# Fitting a nanobody to a lasso peptide biosynthesis protein

How can one binder satisfy a surface that mixes aromatic rings, acidic side chains and exposed loop backbone? That is the problem posed by this site on a lasso peptide biosynthesis protein from Eubacteriales. Nothing here is measured: the structures and all effects on binding are computed.

Target, possibly one domain of the protein: MEELLCKLLKYMKAEHWVGACHATSSVLFVALSELGYNPILCIGEVRYKEILFDHSWIELDGKIIDLALSMALKDVDVSAPIVLDKDLSTLQKYEGQYGVTDGNGLDFEANSIMKNSFLDYMNGFPGLKNGLWDVVNIILDGKQNIDKLRIKYESVERNYINKKIY

Starting nanobody: QVQLVESGGGLVQPGGSLRLSCAASGFTFSYYNMYWVRQAPGKGPEWLSHMGANGNYAKYTDSVKGRFTISRDNAKNTLYLQMNSLKPDDTAVYYCVALNYYFSDEVYWGQGTQVTVSS

Residues are numbered sequentially along each chain, not by an antibody scheme. Each mutant is compared with the parent sequence, meaning the best design so far.

## p.Tyr102Trp

Problem: Say whether p.Tyr102Trp, in CDR3, raises predicted binding.

Solution: It does. Tyr102 hydrogen-bonds to the backbone of target Tyr121 and Phe125. Tryptophan keeps the Tyr121 bond and the packing against Tyr121, Gly124, Phe125 and Pro126, and touches Ala23 instead of Leu132. Its broader ring probably covers this patch better. The substitution is kept.

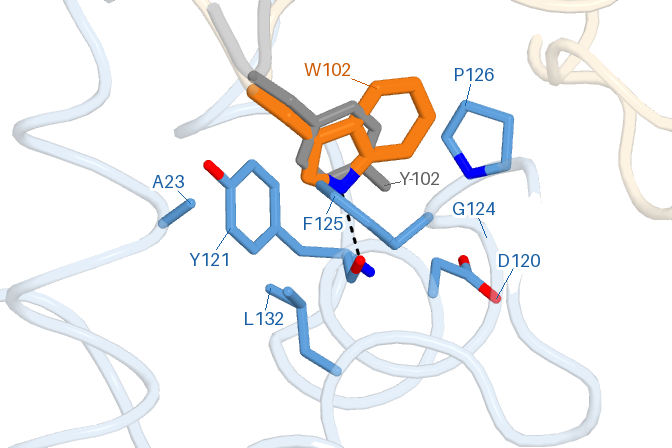
p.Tyr102Trp near target Tyr121, Phe125 and Pro126, with the old side chain gray, the new one orange and target residues blue. Throughout, dashed lines are the polar contacts of just the one model drawn; some don't hold up in repeat predictions, and the text doesn't count them.

## p.Tyr101Val + p.Ser104Thr + p.Glu106Asn

Problem: Should p.Tyr101Val + p.Ser104Thr + p.Glu106Asn, all in CDR3, go into the affinity-maturation round?

Solution: Yes; together they seem to boost predicted binding. Val101 still contacts target Ile113 and Tyr121 but gives up Ser112 and Asn116. Thr104 preserves serine's hydrogen bonds to target Gly19 and Glu109 and adds packing against Leu73 and Glu109. Position 106 makes no lasting contact either way. No substitution can be credited alone, and all three carry forward.

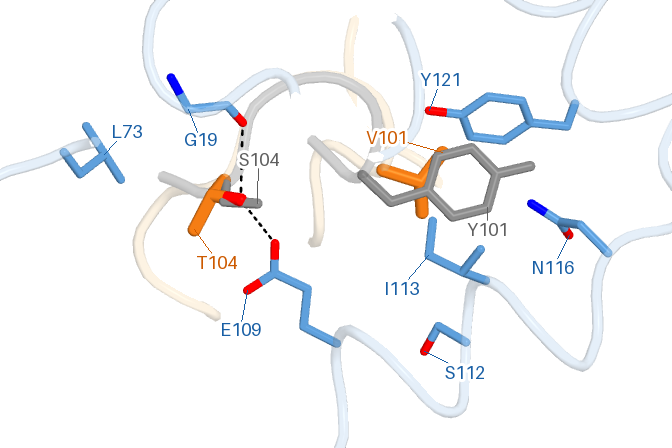
p.Tyr101Val and p.Ser104Thr with target Gly19, Glu109, Ile113 and Tyr121.

## p.Trp102Met

Problem: Categorise p.Trp102Met: affinity-enhancing, affinity-reducing or affinity-neutral.

Solution: Strongly affinity-reducing, by prediction. The mutant cannot be placed reliably on the target. Methionine is hydrophobic but lacks a flat ring and a donor for the backbone of target Tyr121, so greasiness alone seems insufficient. Trp102 stays.

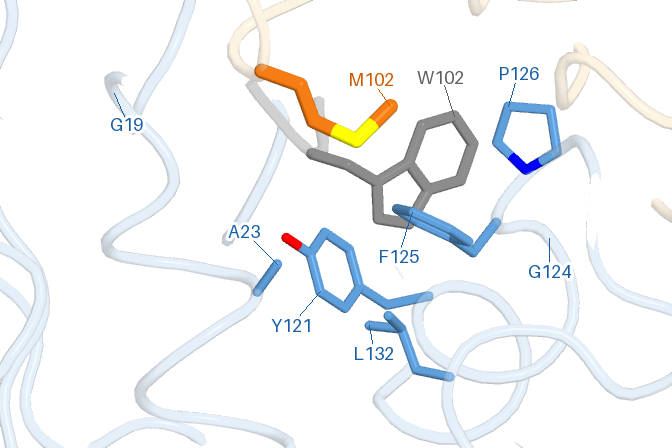
p.Trp102Met laid onto the parent's pose, near target Tyr121 and Phe125.

## p.Ala53Arg

Problem: I need a binder at least as good as the parent sequence. Does p.Ala53Arg, in CDR2, clear that bar?

Solution: Yes, it is predicted to surpass it. Alanine has no stable contact, whereas arginine hydrogen-bonds to the backbone of target Gly124 and rests against Pro126. That extra reach plausibly explains the gain. Elsewhere, binder Trp109 meets target Phe108, while binder Thr104 loses some contacts. Arg53 is kept.

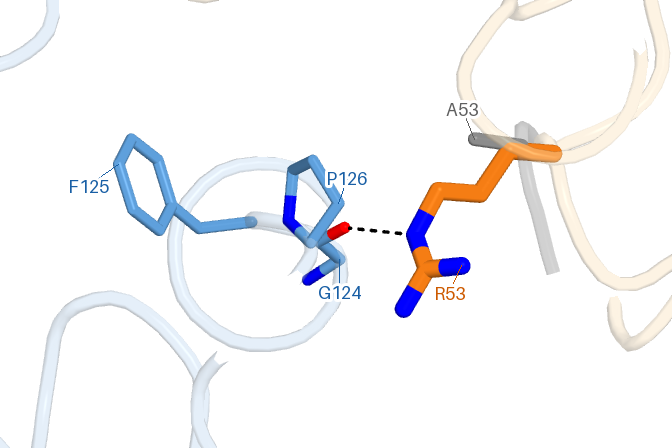
p.Ala53Arg beside target Gly124, Phe125 and Pro126.

## p.Trp102Ala

Problem: Explain what p.Trp102Ala does to binding.

Solution: It severely impairs predicted binding, leaving no dependable pose. A methyl group presumably cannot replace the ring lying across target Tyr121, Gly124, Phe125 and Pro126. The parent sequence stands.

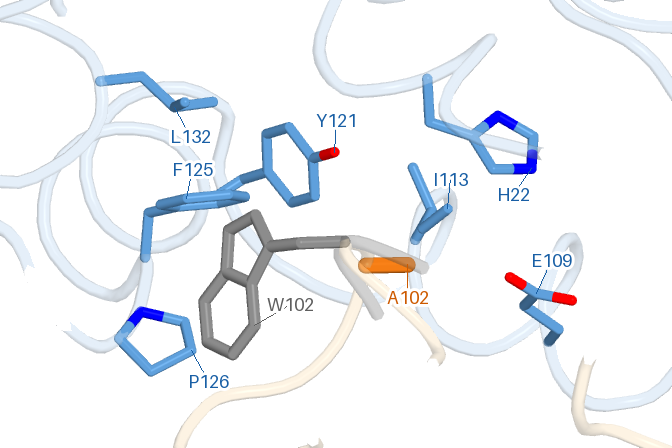
p.Trp102Ala near target Tyr121, Phe125 and Pro126.

## p.Tyr31Lys + p.Arg53Lys + p.Val97Leu

Problem: How would p.Tyr31Lys + p.Arg53Lys + p.Val97Leu change the interaction with the target?

Solution: They are expected to weaken it greatly, and the binding mode becomes uncertain. In the parent sequence, Tyr31 in CDR1 and Arg53 both touch target Pro126, while Val97 in CDR3 touches target Phe108. This mutant cannot show which substitution is responsible, and none is kept.

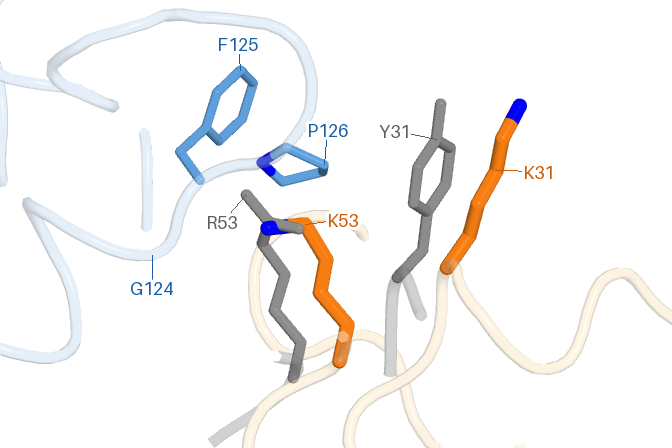
p.Arg53Lys and p.Tyr31Lys near target Gly124, Phe125 and Pro126.

## p.Tyr57Leu

Problem: Say whether p.Tyr57Leu, in CDR2, raises predicted binding.

Solution: It doesn't; it lowers it. Leucine still lies against target Asp120 but loses tyrosine's hydrogen bond to Asn116, and binder Trp109 leaves target Phe108. Ring and hydroxyl disappear together, so this mutant cannot separate their roles. Tyr57 stays.

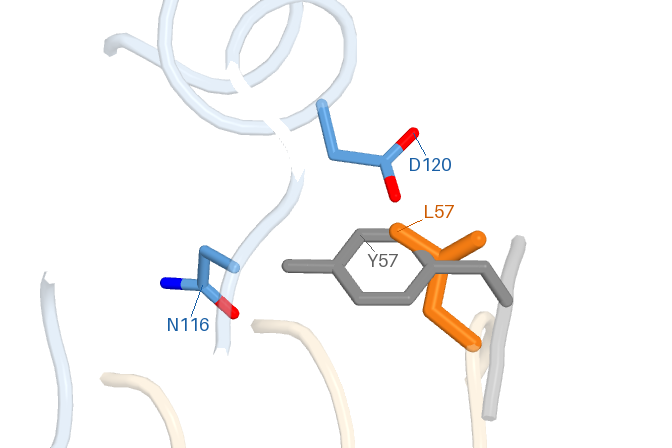
p.Tyr57Leu with target Asn116 and Asp120.

## p.Val107Ile

Problem: Should p.Val107Ile, in CDR3, go into the affinity-maturation round?

Solution: Yes; it is predicted to boost binding. Valine only grazes target Phe108 and Glu109, while isoleucine, one carbon larger, packs against Phe108, probably filling spare room. Binder Leu99 loses its own contact with that ring. Binder Asp105 gains a backbone hydrogen bond to target Glu109, although their negative charges now sit close together. Ile107 joins the parent sequence.

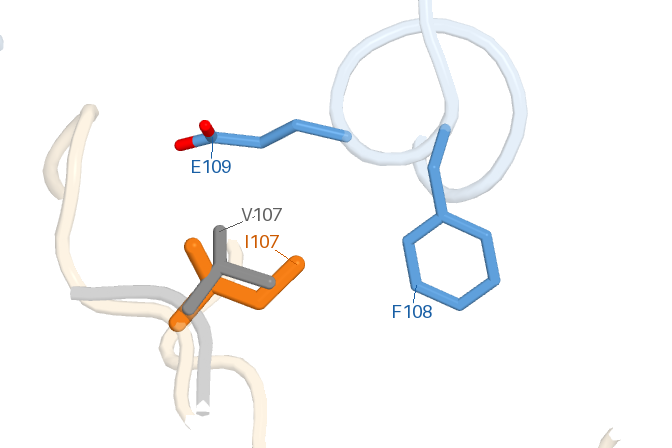
p.Val107Ile beside target Phe108 and Glu109.

## p.Tyr57Arg + p.Lys59Tyr + p.Trp102Asn

Problem: Categorise p.Tyr57Arg + p.Lys59Tyr + p.Trp102Asn by its effect on affinity.

Solution: Strongly affinity-reducing in the prediction, with no trustworthy pose. The mutant replaces Tyr57, which bonds to target Asn116, Lys59, which forms a salt bridge with target Asp120, and the Trp102 ring. Losing that ring might suffice, but the effects are not separable. All three are dropped.

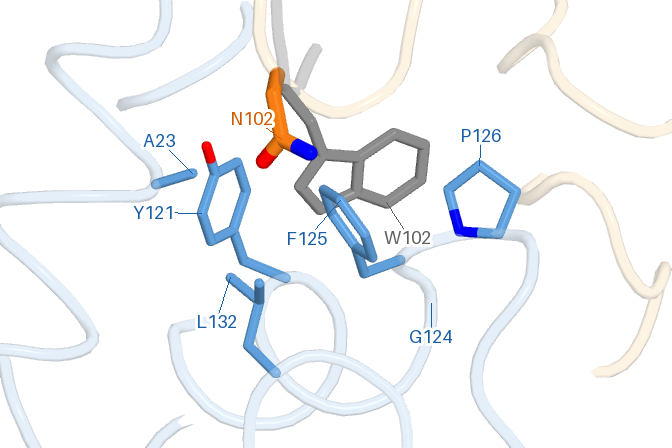
p.Trp102Asn laid onto the parent's pose, near target Tyr121 and Phe125.

## p.Asn33Asp

Problem: Is p.Asn33Asp, in CDR1, at least as good as the parent sequence?

Solution: No, it is predicted to fall far short. Both side chains merely brush target Asn116. Binder Asp105 and Trp109 lose contacts with target Glu109 and Phe108, while binder Trp102 gains Leu132. These shifts hardly explain so large a drop; added negative charge may be unwelcome on a site bearing acidic residues. Asn33 stays.

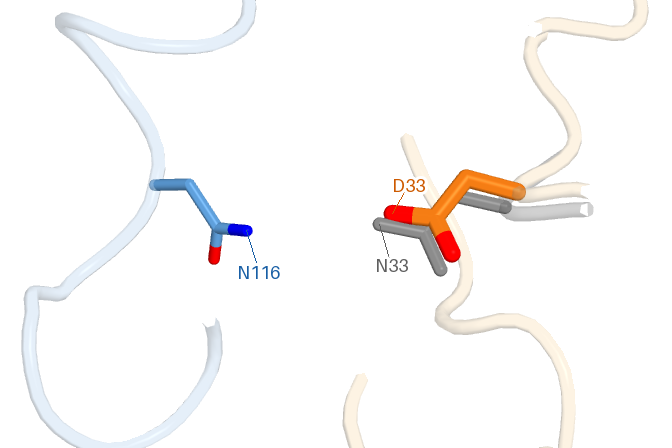
p.Asn33Asp beside target Asn116.

## p.Arg53Tyr

Problem: Explain what p.Arg53Tyr does to binding.

Solution: It sharply impairs modelled binding, and no convincing complex emerges. Arginine bonds to the backbone of target Gly124 and lies along Gly124 and Pro126, a fit that a rigid ring probably cannot reproduce. Arg53 remains.

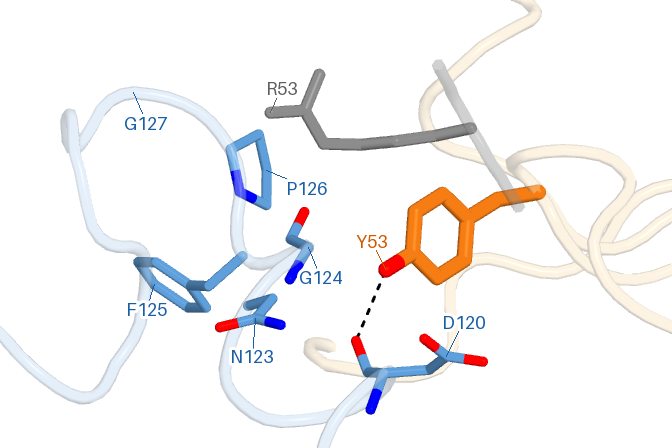
p.Arg53Tyr near target Gly124, Phe125 and Pro126.

## p.Trp102Glu

Problem: How would p.Trp102Glu change the interaction with the target?

Solution: It is predicted to weaken it drastically, leaving the pose unresolved. Glutamate removes the ring and offers a charged hydrogen-bond acceptor where the backbone of target Tyr121 takes a donor, likely a poor match for this mostly nonpolar patch. The mutant is discarded.

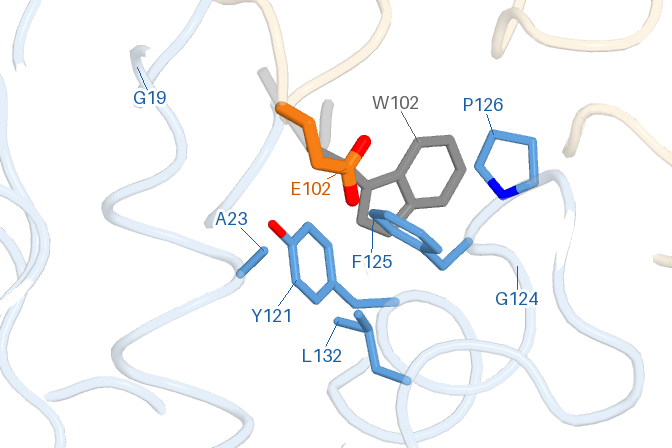
p.Trp102Glu laid onto the parent's pose, near target Tyr121 and Phe125.

## p.Arg53Ile

Problem: Say whether p.Arg53Ile raises predicted binding.

Solution: It doesn't; it lowers it greatly. Isoleucine retains the packing on target Gly124 and Pro126 but cannot hydrogen-bond to the Gly124 backbone. Binder Trp102 gains contact with target Ala23 and Leu132, to no avail. Packing alone appears unable to replace arginine, which stays.

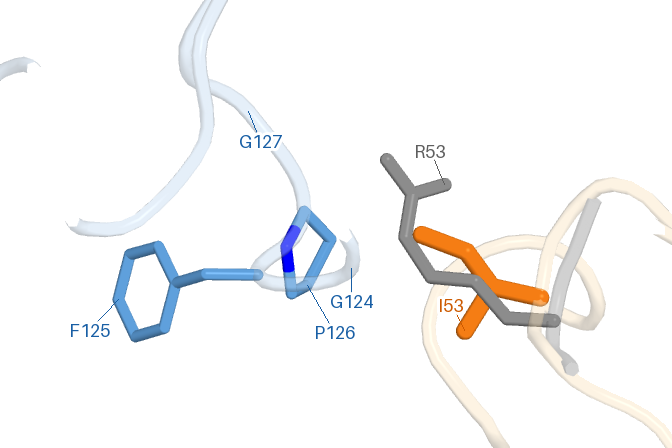
p.Arg53Ile with target Gly124 and Pro126.

## p.Arg53Lys

Problem: Should p.Arg53Lys, on its own, go into the affinity-maturation round?

Solution: No; it seems to undermine predicted binding badly. Lysine keeps the positive charge and touches target Gly124, but loses the backbone hydrogen bond and the Pro126 contact. Binder Asp105 also parts from target Glu109. This suggests that arginine's flat guanidinium group matters beyond its charge. The parent sequence is unchanged.

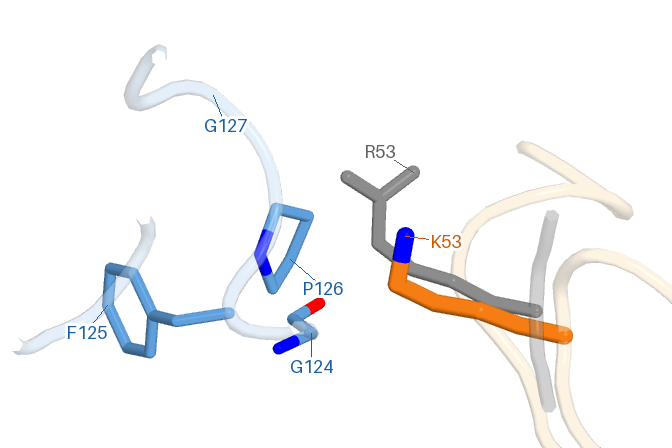
p.Arg53Lys with target Gly124 and Pro126.

## p.Phe103Val

Problem: Categorise p.Phe103Val, in CDR3, by its effect on affinity.

Solution: Affinity-reducing, as modelled. Valine touches the same target residues, Trp17, Ala20 and Phe125, but binder Thr104 loses its hydrogen bonds to target Gly19, and binder Asp105 its bond to Glu109. Gains at binder Tyr35, Tyr57 and Leu99 do not compensate. The larger ring may hold the loop in place, and Phe103 stays.

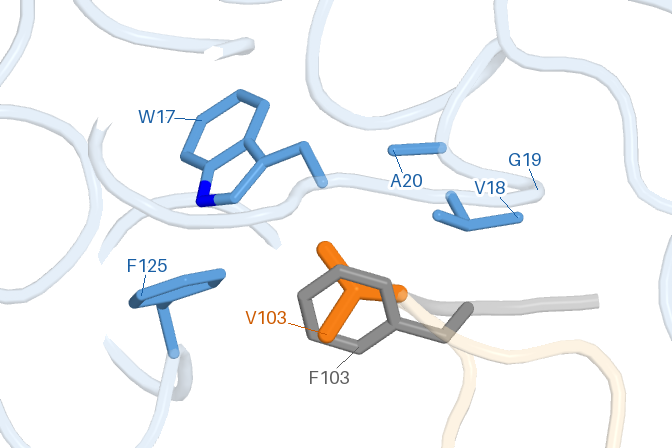
p.Phe103Val among target Trp17, Ala20 and Phe125.

## p.Tyr57Phe

Problem: I need a binder at least as good as the parent sequence. Does p.Tyr57Phe clear that bar?

Solution: Yes, it roughly matches it in predicted binding. Phenylalanine trades the hydrogen bond to target Asn116 for packing against it, and still touches Asp120. Binder Tyr35 gains a bond to target Ser112, while binder Trp109 leaves Phe108. Since leucine fares worse, the ring seems to matter more than the hydroxyl. With no clear gain, Tyr57 stays.

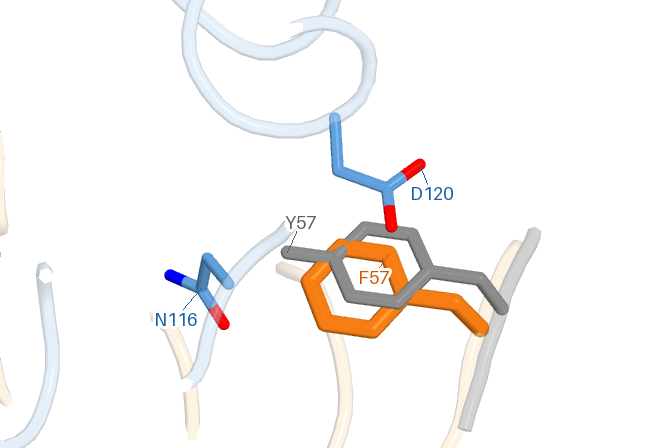
p.Tyr57Phe with target Asn116 and Asp120.

## What this target wants

The best design carries p.Ala53Arg + p.Tyr101Val + p.Tyr102Trp + p.Ser104Thr + p.Glu106Asn + p.Val107Ile. It is predicted to bind far better than the starting nanobody, through a confidently modelled interface.

Final nanobody: QVQLVESGGGLVQPGGSLRLSCAASGFTFSYYNMYWVRQAPGKGPEWLSHMGRNGNYAKYTDSVKGRFTISRDNAKNTLYLQMNSLKPDDTAVYYCVALNVWFTDNIYWGQGTQVTVSS

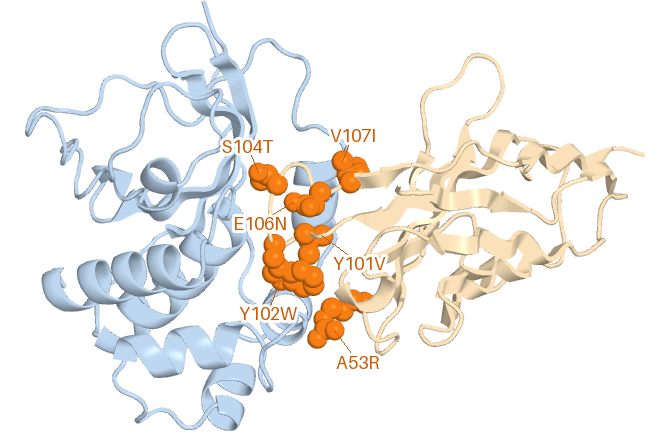
The final complex, with the target pale blue, the binder pale orange and side chains that differ from the start as orange spheres.

The predictions favor a large, hydrogen-bond-donating aromatic at binder position 102, preferably tryptophan, and arginine at 53, both engaging the target stretch from Tyr121 to Pro126. They also favor phenylalanine at 103 against target Trp17, Ala20 and Phe125, isoleucine at 107 against target Phe108, and an aromatic ring at 57 by target Asn116 and Asp120. Binder Val101, Thr104 and Asn106 are supported only as a group, and the salt bridge from binder Lys59 to target Asp120 persists but is never tested alone.

The predictions disfavor non-aromatic residues at binder position 102, lysine, isoleucine or tyrosine in place of Arg53, aspartate at 33, and trading the rings at 57 or 103 for smaller aliphatic side chains.